Biochemist: The target is an ArnR1-like winged helix-turn-helix domain-containing protein from Archaeoglobi: MEYGSIATNPNKMKLVQIIAKKEQNLENLAKKIRMPVQTAKSLLEELMEEGLIIKEGEVYKLSEKGEKAIKEIGEFKASV

The starting antibody Fv, numbered sequentially along each chain, is: VH: QVQLQQSGPGLVKPSGTLSLTCAVSGASFSDSEGWSWVRQSPGRGLEWIGGIDDDGDTTYSPSLKSRVTMSVDQPKNQFSLHLTSVTAADTAVYYCARREAGLGYWGQGTLVTVSS VL: DIQLTQSPSSLSVSVGDRVTITCRASQAISNRLAWYQQKPGKAPKLLLYAIRNLQSGVPSRFSGSGSGTDFTLTISSLQPEDFATYYCQHRSSGIFFGGGTKVEIK

Backbone model:
């Protein structure tokens, strides 16, 4: 199963989980994860490049691939 | 593995408060996108009541928000629904559910009848 | 608010039939569209999430498609255990359910 780098990057995993709870803009995401805005932006750009998230206007959302990835990771946790 | 077990009274008097609790096993609250209550009247479709995340942040259906509160008890791994000022229109089967990309895990359902 | 309109509201079919159920949103929605099966006396069961992804344990005869405002659930060859009511559901700031489609024996 292809999860991109969220399987090995805790900060990317946390960003994806936060977006899954609520679609929101860069400033809110940076605040929620307690990162400088530019650091959060770089991680979000990497997640977009991996096809896990998309940006519509100023708001970040999970792609279909991202929805599947986080659902499957949650199922692994629930099955063990 | 993940199981949701509902509890609470099935009969509530008009103008009273409907109170239900959902006990979660096999999952941590932080591992989901949130937790929801949904109700269904006999012969009717499904109606979302509201959701709560592990931090206690809530979102309620606009039609019910003046009468509904939800809370999380993290030590007991439970979340609860309170609906005040009930009438016969609130008679329904109430479900709790775990929210991921969809509602993948549901409680067993509790029929709550509002009657004198 | 986004409203979901399912059609048909009911249909009578035979085992082996291909069944198509539609869900139309009042405005364009994201990929957070799910489908549920419900049998009498039971909680709904998640079938599909994010338009077309099968929930674990759901048979491959169930498939989903669509984008924007128009979405479909297809059962490629109906089985006896598939007689049930089916609901679509969209999630945004809140959760919105369709009115349901009852699939019953002809």
């Amino acid at each position: 199963m292809e999860y991109g780098s969220i399987a090995t990057n805790p900060n990317k995993m946390k960003l994806v989980q936060i977006i899954a709870k609520k679609e929101q803009n860069l400033e809110n995401l940076a605040k929620k994860i307690r990162m400088p805005v530019q650091t959060a932006k770089s991680l979000l750009e990497e997640l977009m490049e991996e096809g896990l998230i998309i940006k519509e206007g100023e708001v970040y959302k999970l792609s279909e691939k991202g929805e599947k990835a986080i659902k499957e990771i949650g199922e692994f946790k629930a099955s063990v | 593995q993940v199981q949701l077990q509902q509890s609470g009274p099935g009969l509530v008097k008009p103008s009273g408060t409907l109170s239900l609790t959902c006990a979660v096993s096999g999952a941590s609250f932080s591992d989901s996108e949130g937790w929801s209550w949904v109700r269904q009247s006999p012969g009717r479709g499904l109606e979302w009541i509201g959701g709560i995340d592990d931090d206690g942040d809530t979102t309620y259906s606009p039609s019910l928000k003046s009468r509904v509160t939800m809370s999380v008890d993290q030590p007991k791994n439970q979340f609860s629904l309170h609906l005040t000022s009930v009438t016969a229109a609130d008679t329904a089967v109430y479900y709790c559910a775990r929210r991921e990309a969809g509602l993948g895990y549901w409680g067993q359902g509790t029929l709550v009848t509002v009657s004198s | 608010d986004i409203q979901l309109t399912q059609s048909p509201s009911s249909l009578s079919v035979s085992v082996g039939d291909r069944v198509t159920i539609t869900c139309r949103a009042s405005q364009a929605i994201s990929n957070r569209l799910a489908w549920y099966q419900q049998k009498p006396g039971k909680a709904p069961k998640l079938l599909l999430y994010a338009i077309r992804n099968l929930q674990s344990g759901v048979p491959s005869r169930f498939s989903g498609s669509g984008s924007g405002t128009d979405f479909t659930l297809t059962i490629s060859s109906l089985q006896p255990e598939d007689f049930a009511t089916y609901y679509c559901q969209h999630r945004s700031s809140g959760i919105f359910f369709g009115g349901g489609t009852k699939v019953e024996i002809k």

Structural biologist: None of these binders has been made or assayed, so every structure and binding effect is a prediction.

Biochemist: The first design has heavy-chain E to V at position 33 and A to R at position 101, with light-chain R to G at position 32. What happens?

Structural biologist: Heavy-chain E33 rests on target A20, near the like charge of target E67, and heavy-chain A101 meets target K71. Light-chain R32 salt-bridges target E67 and hydrogen-bonds to the target's A20 backbone. The edits are predicted to impair binding, leaving no reliable pose. Glycine may forfeit an anchor, and arginine may repel target K71. The start remains the running best.

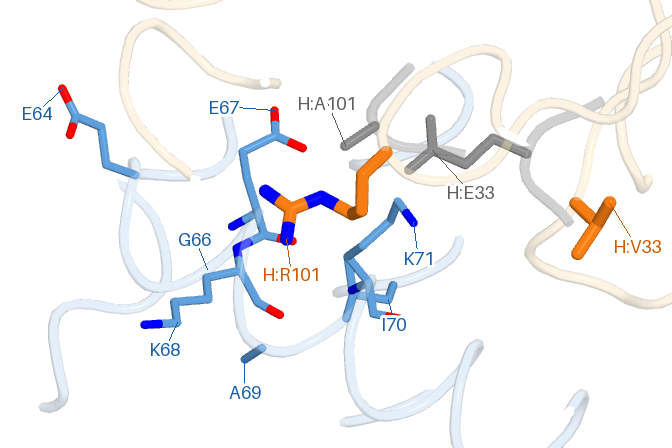
Heavy-chain A to R at position 101 and E to V at position 33, overlaid on the earlier pose near target E67, I70 and K71, with old side chains gray, new ones orange and target residues blue. These views use one predicted model apiece and draw its polar contacts as dashes; the description keeps to bonds found in a majority of the models.

Biochemist: What about heavy-chain Y to L at position 105, with light-chain R to Y at position 32 and R to K at position 91?

Structural biologist: Heavy-chain Y105 grazes target A78. Light-chain R32 holds target A20 and E67, while light-chain R91 hydrogen-bonds to the target backbone at A20 and K21. This design is predicted to diminish binding sharply and is dropped. Its placement is uncertain, but neither replacement is likely to reproduce arginine's spread of hydrogen-bond donors.

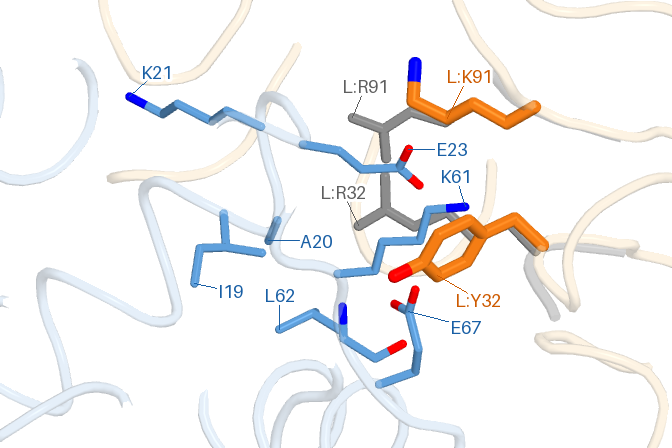
Light-chain R to Y at position 32 and R to K at position 91, overlaid on the earlier pose near target A20, K21 and E67.

Biochemist: And heavy-chain E to D at position 33, with light-chain R to W at position 32 and R to N at position 52?

Structural biologist: Heavy-chain E33 lies against target A20, and light-chain R32 and R52 pair with target E67 and E64, respectively. The combination is predicted to impair binding greatly, so the start stays. No dependable pose emerges; removing positive charges from an acidic patch is a plausible cause.

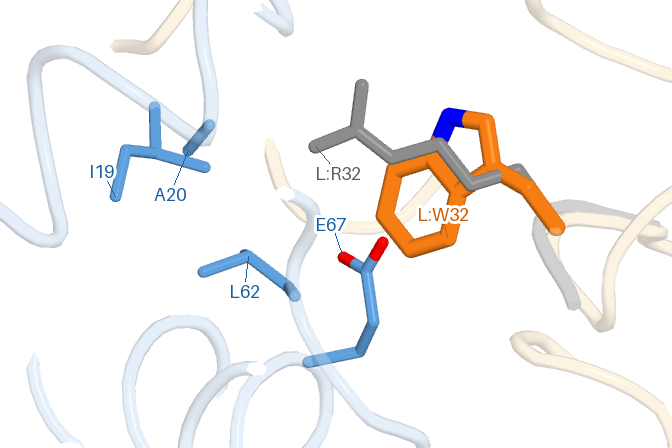
Light-chain R to W at position 32, overlaid on the earlier pose near target A20 and E67.

Biochemist: Next come heavy-chain S to G at position 32 and D to T at position 54, plus light-chain I to V at position 51 and R to Y at position 91.

Structural biologist: Heavy-chain S32 brushes target K21, which heavy-chain D54 salt-bridges. Light-chain I51 skims target E64, and light-chain R91 binds the target's A20 and K21 backbone. The set is predicted to diminish binding and is discarded. Without a trustworthy pose, the cause is unclear.

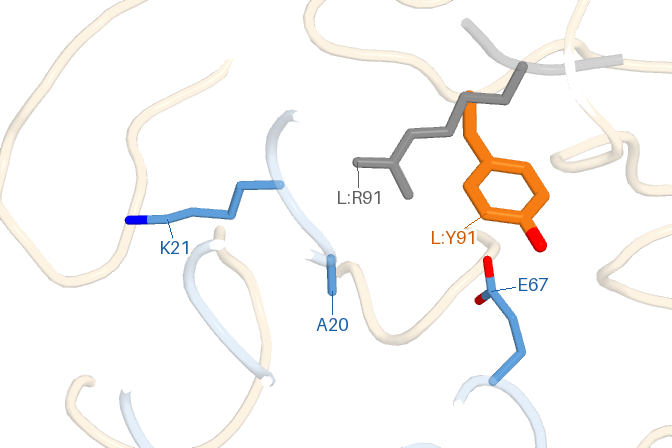
Light-chain R to Y at position 91, with target A20, K21 and E67.

Biochemist: How about heavy-chain E to I at position 33, D to E at position 57 and A to V at position 101, with light-chain Y to F at position 49?

Structural biologist: In the heavy chain, E33 sits on target A20 near target E67, D57 has no stable contact, and A101 touches target K71. Light-chain Y49 lies on target K68 and K71. This design is predicted to improve binding and becomes the running best.

Heavy-chain I33 now packs against target Q17, A20, K21 and I70, and heavy-chain V101 against target E67, I70 and K71. Heavy-chain E57 reaches target K32 for a salt bridge. Light-chain F49 keeps the tyrosine's packing, while light-chain R32 trades target A20 for target E23. Fuller nonpolar packing and less charge repulsion probably help, though no edit is isolated.

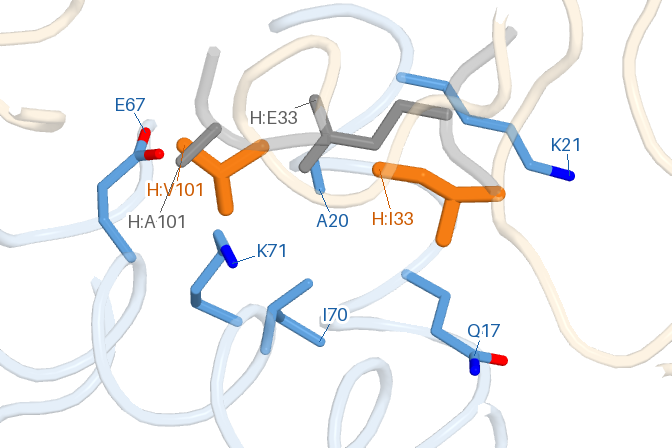
Heavy-chain E to I at position 33 and A to V at position 101, with target Q17, A20, K21, E67, I70 and K71.

Biochemist: What does light-chain Q to Y at position 55 do alone?

Structural biologist: This CDR-L2 glutamine hydrogen-bonds to target K71 and E75. Replacing it is predicted to impair binding severely, so it stays. The variant has no convincing pose. An amide can accept from lysine while donating to glutamate, and a bulky ring probably cannot fit that arrangement.

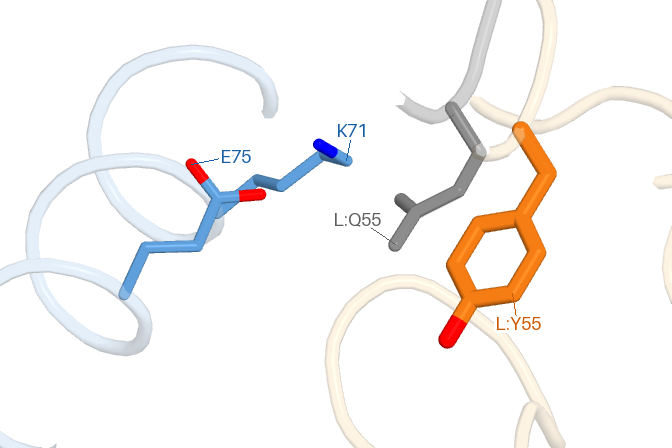
Light-chain Q to Y at position 55, with target K71 and E75.

Biochemist: Take heavy-chain D to N at position 31 and T to D at position 59, with light-chain R to Y at position 91.

Structural biologist: Heavy-chain D31 leans on target K77, and heavy-chain T59 has no lasting contact. Light-chain R91 now binds the target's A20 backbone and salt-bridges target E67. The trio is predicted to boost binding, making it the running best.

Light-chain Y91 packs on target E67 and hydrogen-bonds to it; heavy-chain N31 and D59 gain no new partners. Elsewhere, heavy-chain R99 bonds to the target's A20 backbone, heavy-chain V2 pairs backbones with target A78, and heavy-chain E100 salt-bridges target K71, although heavy-chain D54 loses target K21. The same tyrosine appeared in a losing design, so its value may depend on its surroundings.

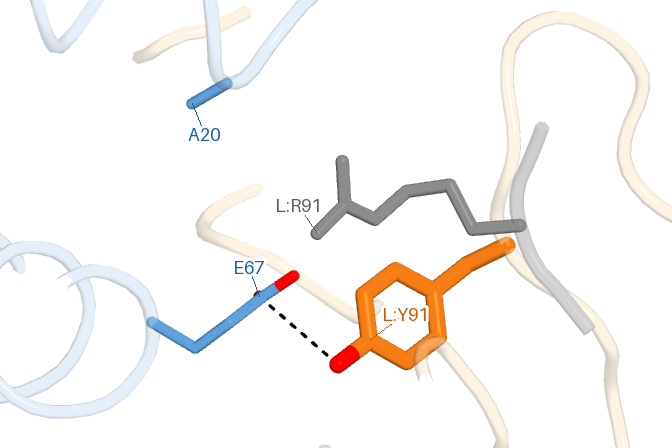
Light-chain R to Y at position 91, with target A20 and E67.

Biochemist: Then heavy-chain R to M at position 98, with light-chain F to V at position 49 and S to G at position 56?

Structural biologist: Heavy-chain R98 hydrogen-bonds to the target's G74 backbone. Light-chain F49 covers target K68 and K71, and light-chain S56 grazes target E75. These edits are predicted to diminish binding steeply, with no settled pose, and are dropped. Methionine cannot donate that bond, and valine probably covers less of the lysines' hydrocarbon stems.

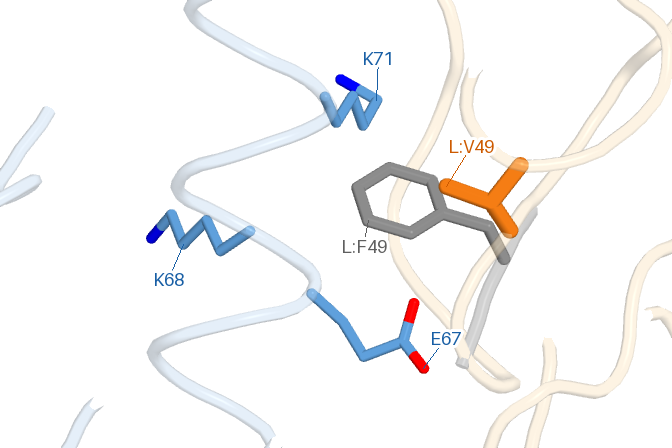
Light-chain F to V at position 49, with target E67, K68 and K71.

Biochemist: And just heavy-chain Y to M at position 105?

Structural biologist: That CDR-H3 tyrosine packs against target A78. Binding is predicted to stay about the same, and the running best stands. Methionine makes only glancing contact, and heavy-chain V2 loses its backbone bond to target A78, suggesting some tolerance at this edge.

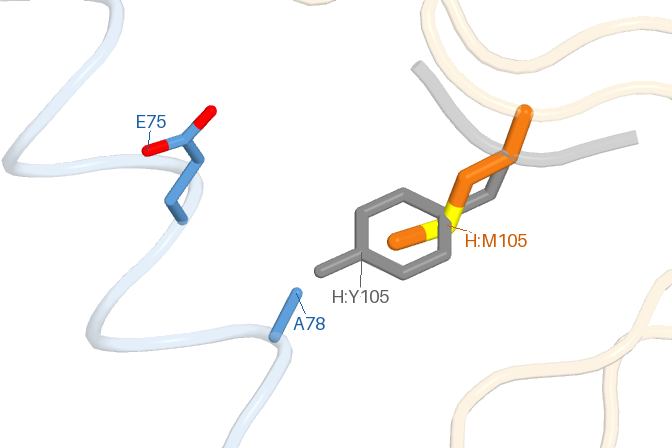
Heavy-chain Y to M at position 105, with target E75 and A78.

Biochemist: What of light-chain S to T at position 56?

Structural biologist: The serine only brushes target E75. Predicted binding is essentially unchanged, so serine stays. Threonine does hydrogen-bond to target E75, but such a bond may merely replace one to water.

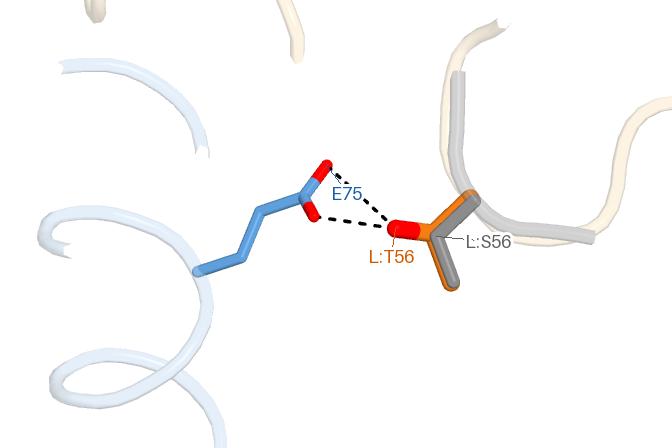
Light-chain S to T at position 56, with target E75.

Biochemist: Consider heavy-chain I to Y at position 33, D to K at position 53 and E to Q at position 100, plus light-chain S to N at position 56.

Structural biologist: Heavy-chain I33 and D53 contact target K21, the latter through a salt bridge. Heavy-chain E100 pairs with target K71 despite nearby target E75, which light-chain S56 skims. The design is predicted to impair binding heavily and is set aside. Its pose is unresolved, but losing acidic partners and facing lysine with lysine could explain the drop.

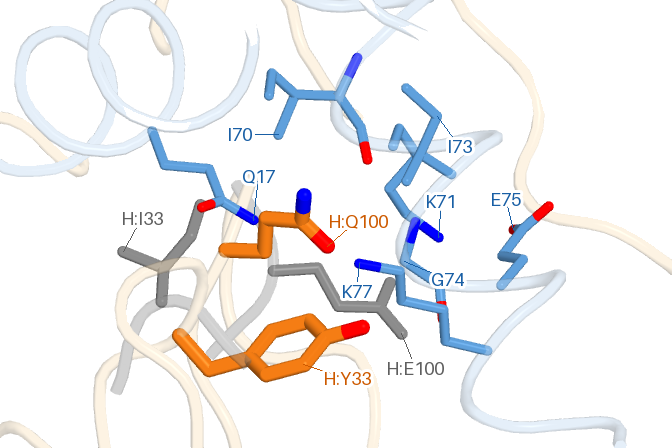
Heavy-chain E to Q at position 100 and I to Y at position 33, overlaid on the earlier pose near target Q17, I70, K71 and E75.

Biochemist: What about heavy-chain I to R at position 33 and R to D at position 99, with light-chain R to K at position 32 and S to D at position 56?

Structural biologist: Heavy-chain I33 and R99 pack on target K21. Heavy-chain R99 and light-chain R32 both bond to the target's A20 backbone, the latter also pairing with target E67. Light-chain S56 borders target E75. This set is predicted to diminish binding drastically and goes no further. No firm pose appears; lost backbone bonds and like charges beside target K21 and E75 are possible causes.

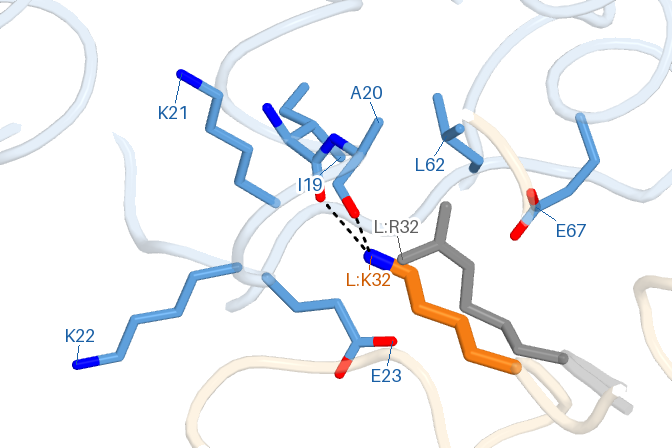
Light-chain R to K at position 32, with target A20, E23 and E67.

Biochemist: And heavy-chain V to G at position 101 by itself?

Structural biologist: This CDR-H3 valine nestles among target E67, I70 and K71. Removing it is predicted to impair binding, so valine is kept. Glycine scarcely reaches target E67, and heavy-chain V2 and Y105 lose interactions with target A78. The valine probably fills space on the helix and steadies the wider interface.

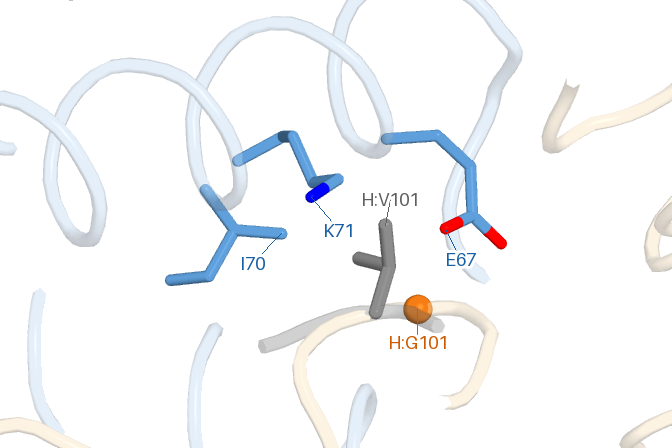
Heavy-chain V to G at position 101, with target E67, I70 and K71.

Biochemist: How do heavy-chain I to H at position 33 and D to S at position 55 fare with light-chain A to V at position 50?

Structural biologist: Heavy-chain I33 touches target K21, heavy-chain D55 salt-bridges target K14, and light-chain A50 sits against target E67. Together the edits are predicted to diminish binding greatly and are rejected. With no reliable pose, lost packing, a missing salt bridge and crowding all remain candidates.

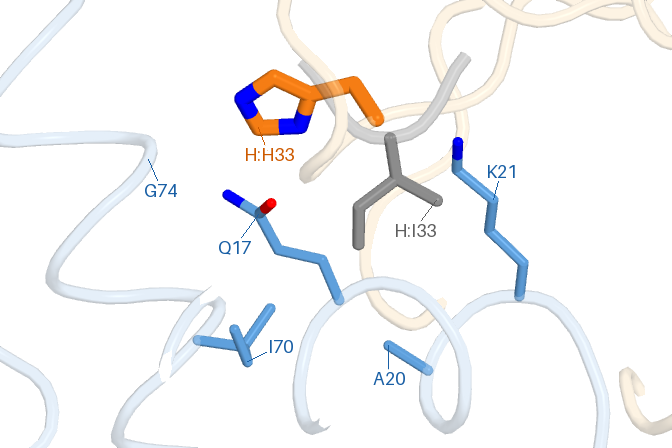
Heavy-chain I to H at position 33, with target Q17, A20, K21 and I70.

Biochemist: Now heavy-chain R to G at position 98 and R to W at position 99, with light-chain N to Q at position 53?

Structural biologist: Heavy-chain R98 and R99 bond to the target backbone at G74 and A20, respectively. Light-chain N53 hydrogen-bonds to target E64 and packs on target K68. The changes are predicted to impair binding substantially, leaving the running best in place. The pose is uncertain, perhaps because the arginines help fix CDR-H3 against the helices.

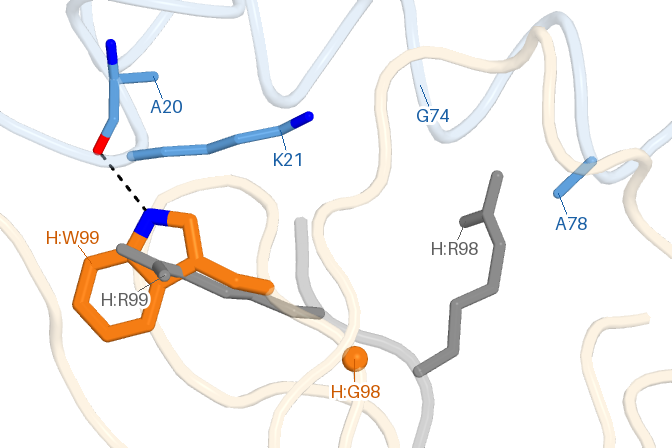
Heavy-chain R to W at position 99 and R to G at position 98, with target A20, K21, G74 and A78.

Biochemist: What does heavy-chain S to F at position 32 do?

Structural biologist: This CDR-H1 serine has no persistent target contact. The edit is predicted to improve binding and joins the running best. Phenylalanine only grazes target G74, while heavy-chain R98 gains packing on target A78. Those contacts hardly explain the gain; the ring may brace neighboring loops.

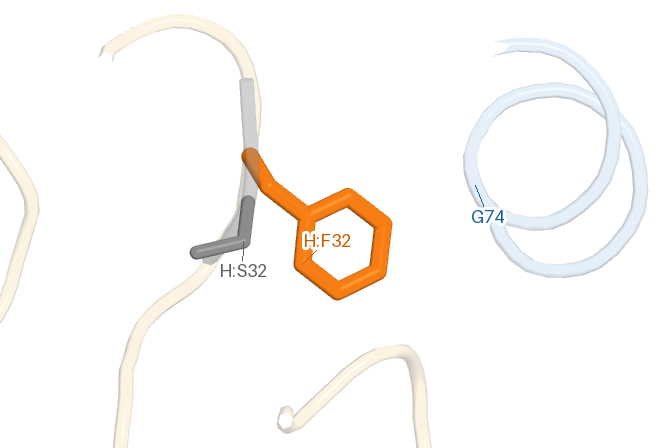
Heavy-chain S to F at position 32, with target G74.

Biochemist: And heavy-chain G to W at position 26 and R to K at position 98, with light-chain F to M at position 49 and Y to T at position 91?

Structural biologist: Heavy-chain G26 skims target A78 and V80, and heavy-chain R98 holds target G74 and A78. Light-chain F49 covers target K68 and K71, and light-chain Y91 hydrogen-bonds to target E67. The design is predicted to diminish binding sharply and is dropped. It lacks a credible pose; tryptophan may crowd the edge, and the other replacements may lack the needed reach or shape.

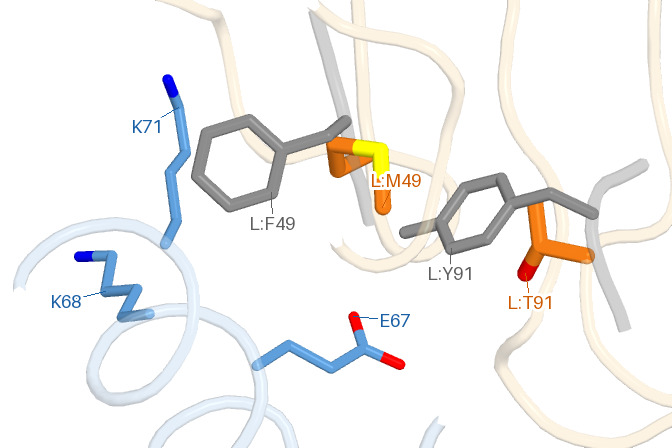
Light-chain F to M at position 49 and Y to T at position 91, with target E67, K68 and K71.

Biochemist: What about heavy-chain E to D at position 57?

Structural biologist: The glutamate salt-bridges target K32. Shortening it is predicted to leave binding much as it is, so glutamate stays. Aspartate keeps the bridge, and heavy-chain Y105 and light-chain Q55 gain hydrogen bonds to target E75 without evident benefit. Either acid seems able to serve.

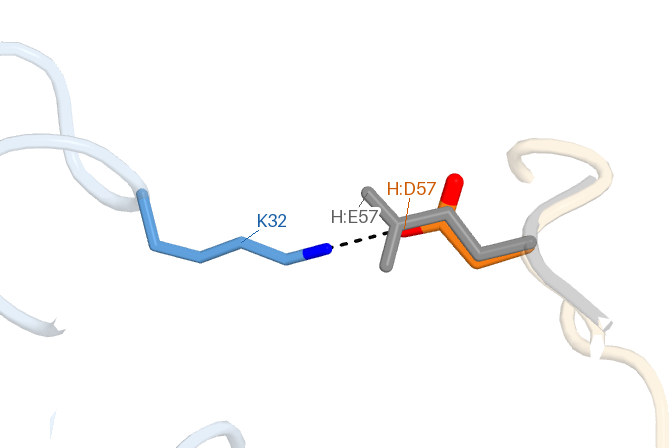
Heavy-chain E to D at position 57, with target K32.

Biochemist: Which design is best overall?

Structural biologist: The one carrying heavy-chain N31, F32, I33, E57, D59 and V101 with light-chain F49 and Y91. It is predicted to improve binding greatly over the start, though its modelled interface is only moderately certain. Its sequence is: VH: QVQLQQSGPGLVKPSGTLSLTCAVSGASFSNFIGWSWVRQSPGRGLEWIGGIDDDGETDYSPSLKSRVTMSVDQPKNQFSLHLTSVTAADTAVYYCARREVGLGYWGQGTLVTVSS VL: DIQLTQSPSSLSVSVGDRVTITCRASQAISNRLAWYQQKPGKAPKLLLFAIRNLQSGVPSRFSGSGSGTDFTLTISSLQPEDFATYYCQHYSSGIFFGGGTKVEIK

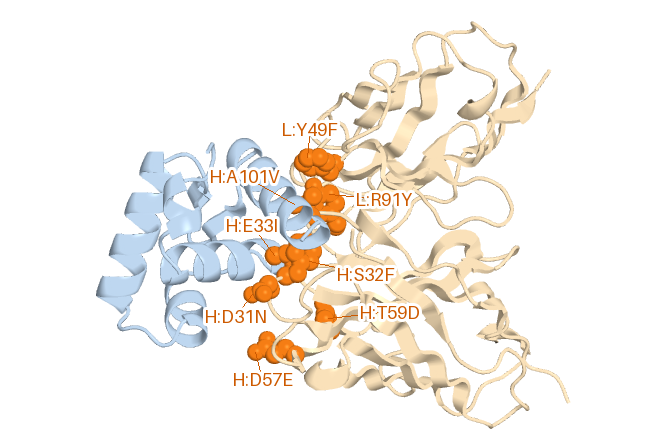
The whole final complex, with the target pale blue, the binder pale orange and side chains that differ from the start as orange spheres.

Biochemist: What does this target want from a binder?

Structural biologist: The predictions favor branched nonpolar side chains around target I70, supplied by heavy-chain I33 and V101, and an aromatic ring at light-chain position 49 across target K68 and K71. Phenylalanine at heavy-chain position 32 helps, perhaps indirectly.

Around that core, they favor matched charges: acids at heavy-chain positions 53, 55, 57 and 100 for target K21, K14, K32 and K71, respectively, and light-chain R32 and R52 for target E67 and E64. Heavy-chain R98 and R99 bond to the target backbone, while light-chain Q55 and Y91 bond to target K71 and E67.

The clearest things to avoid are glycine at heavy-chain position 101 and tyrosine at light-chain position 55. Every design replacing light-chain R32 or heavy-chain R98 or R99 also fares worse, though always alongside other edits. An extra hydrogen bond at the rim brings little predicted benefit.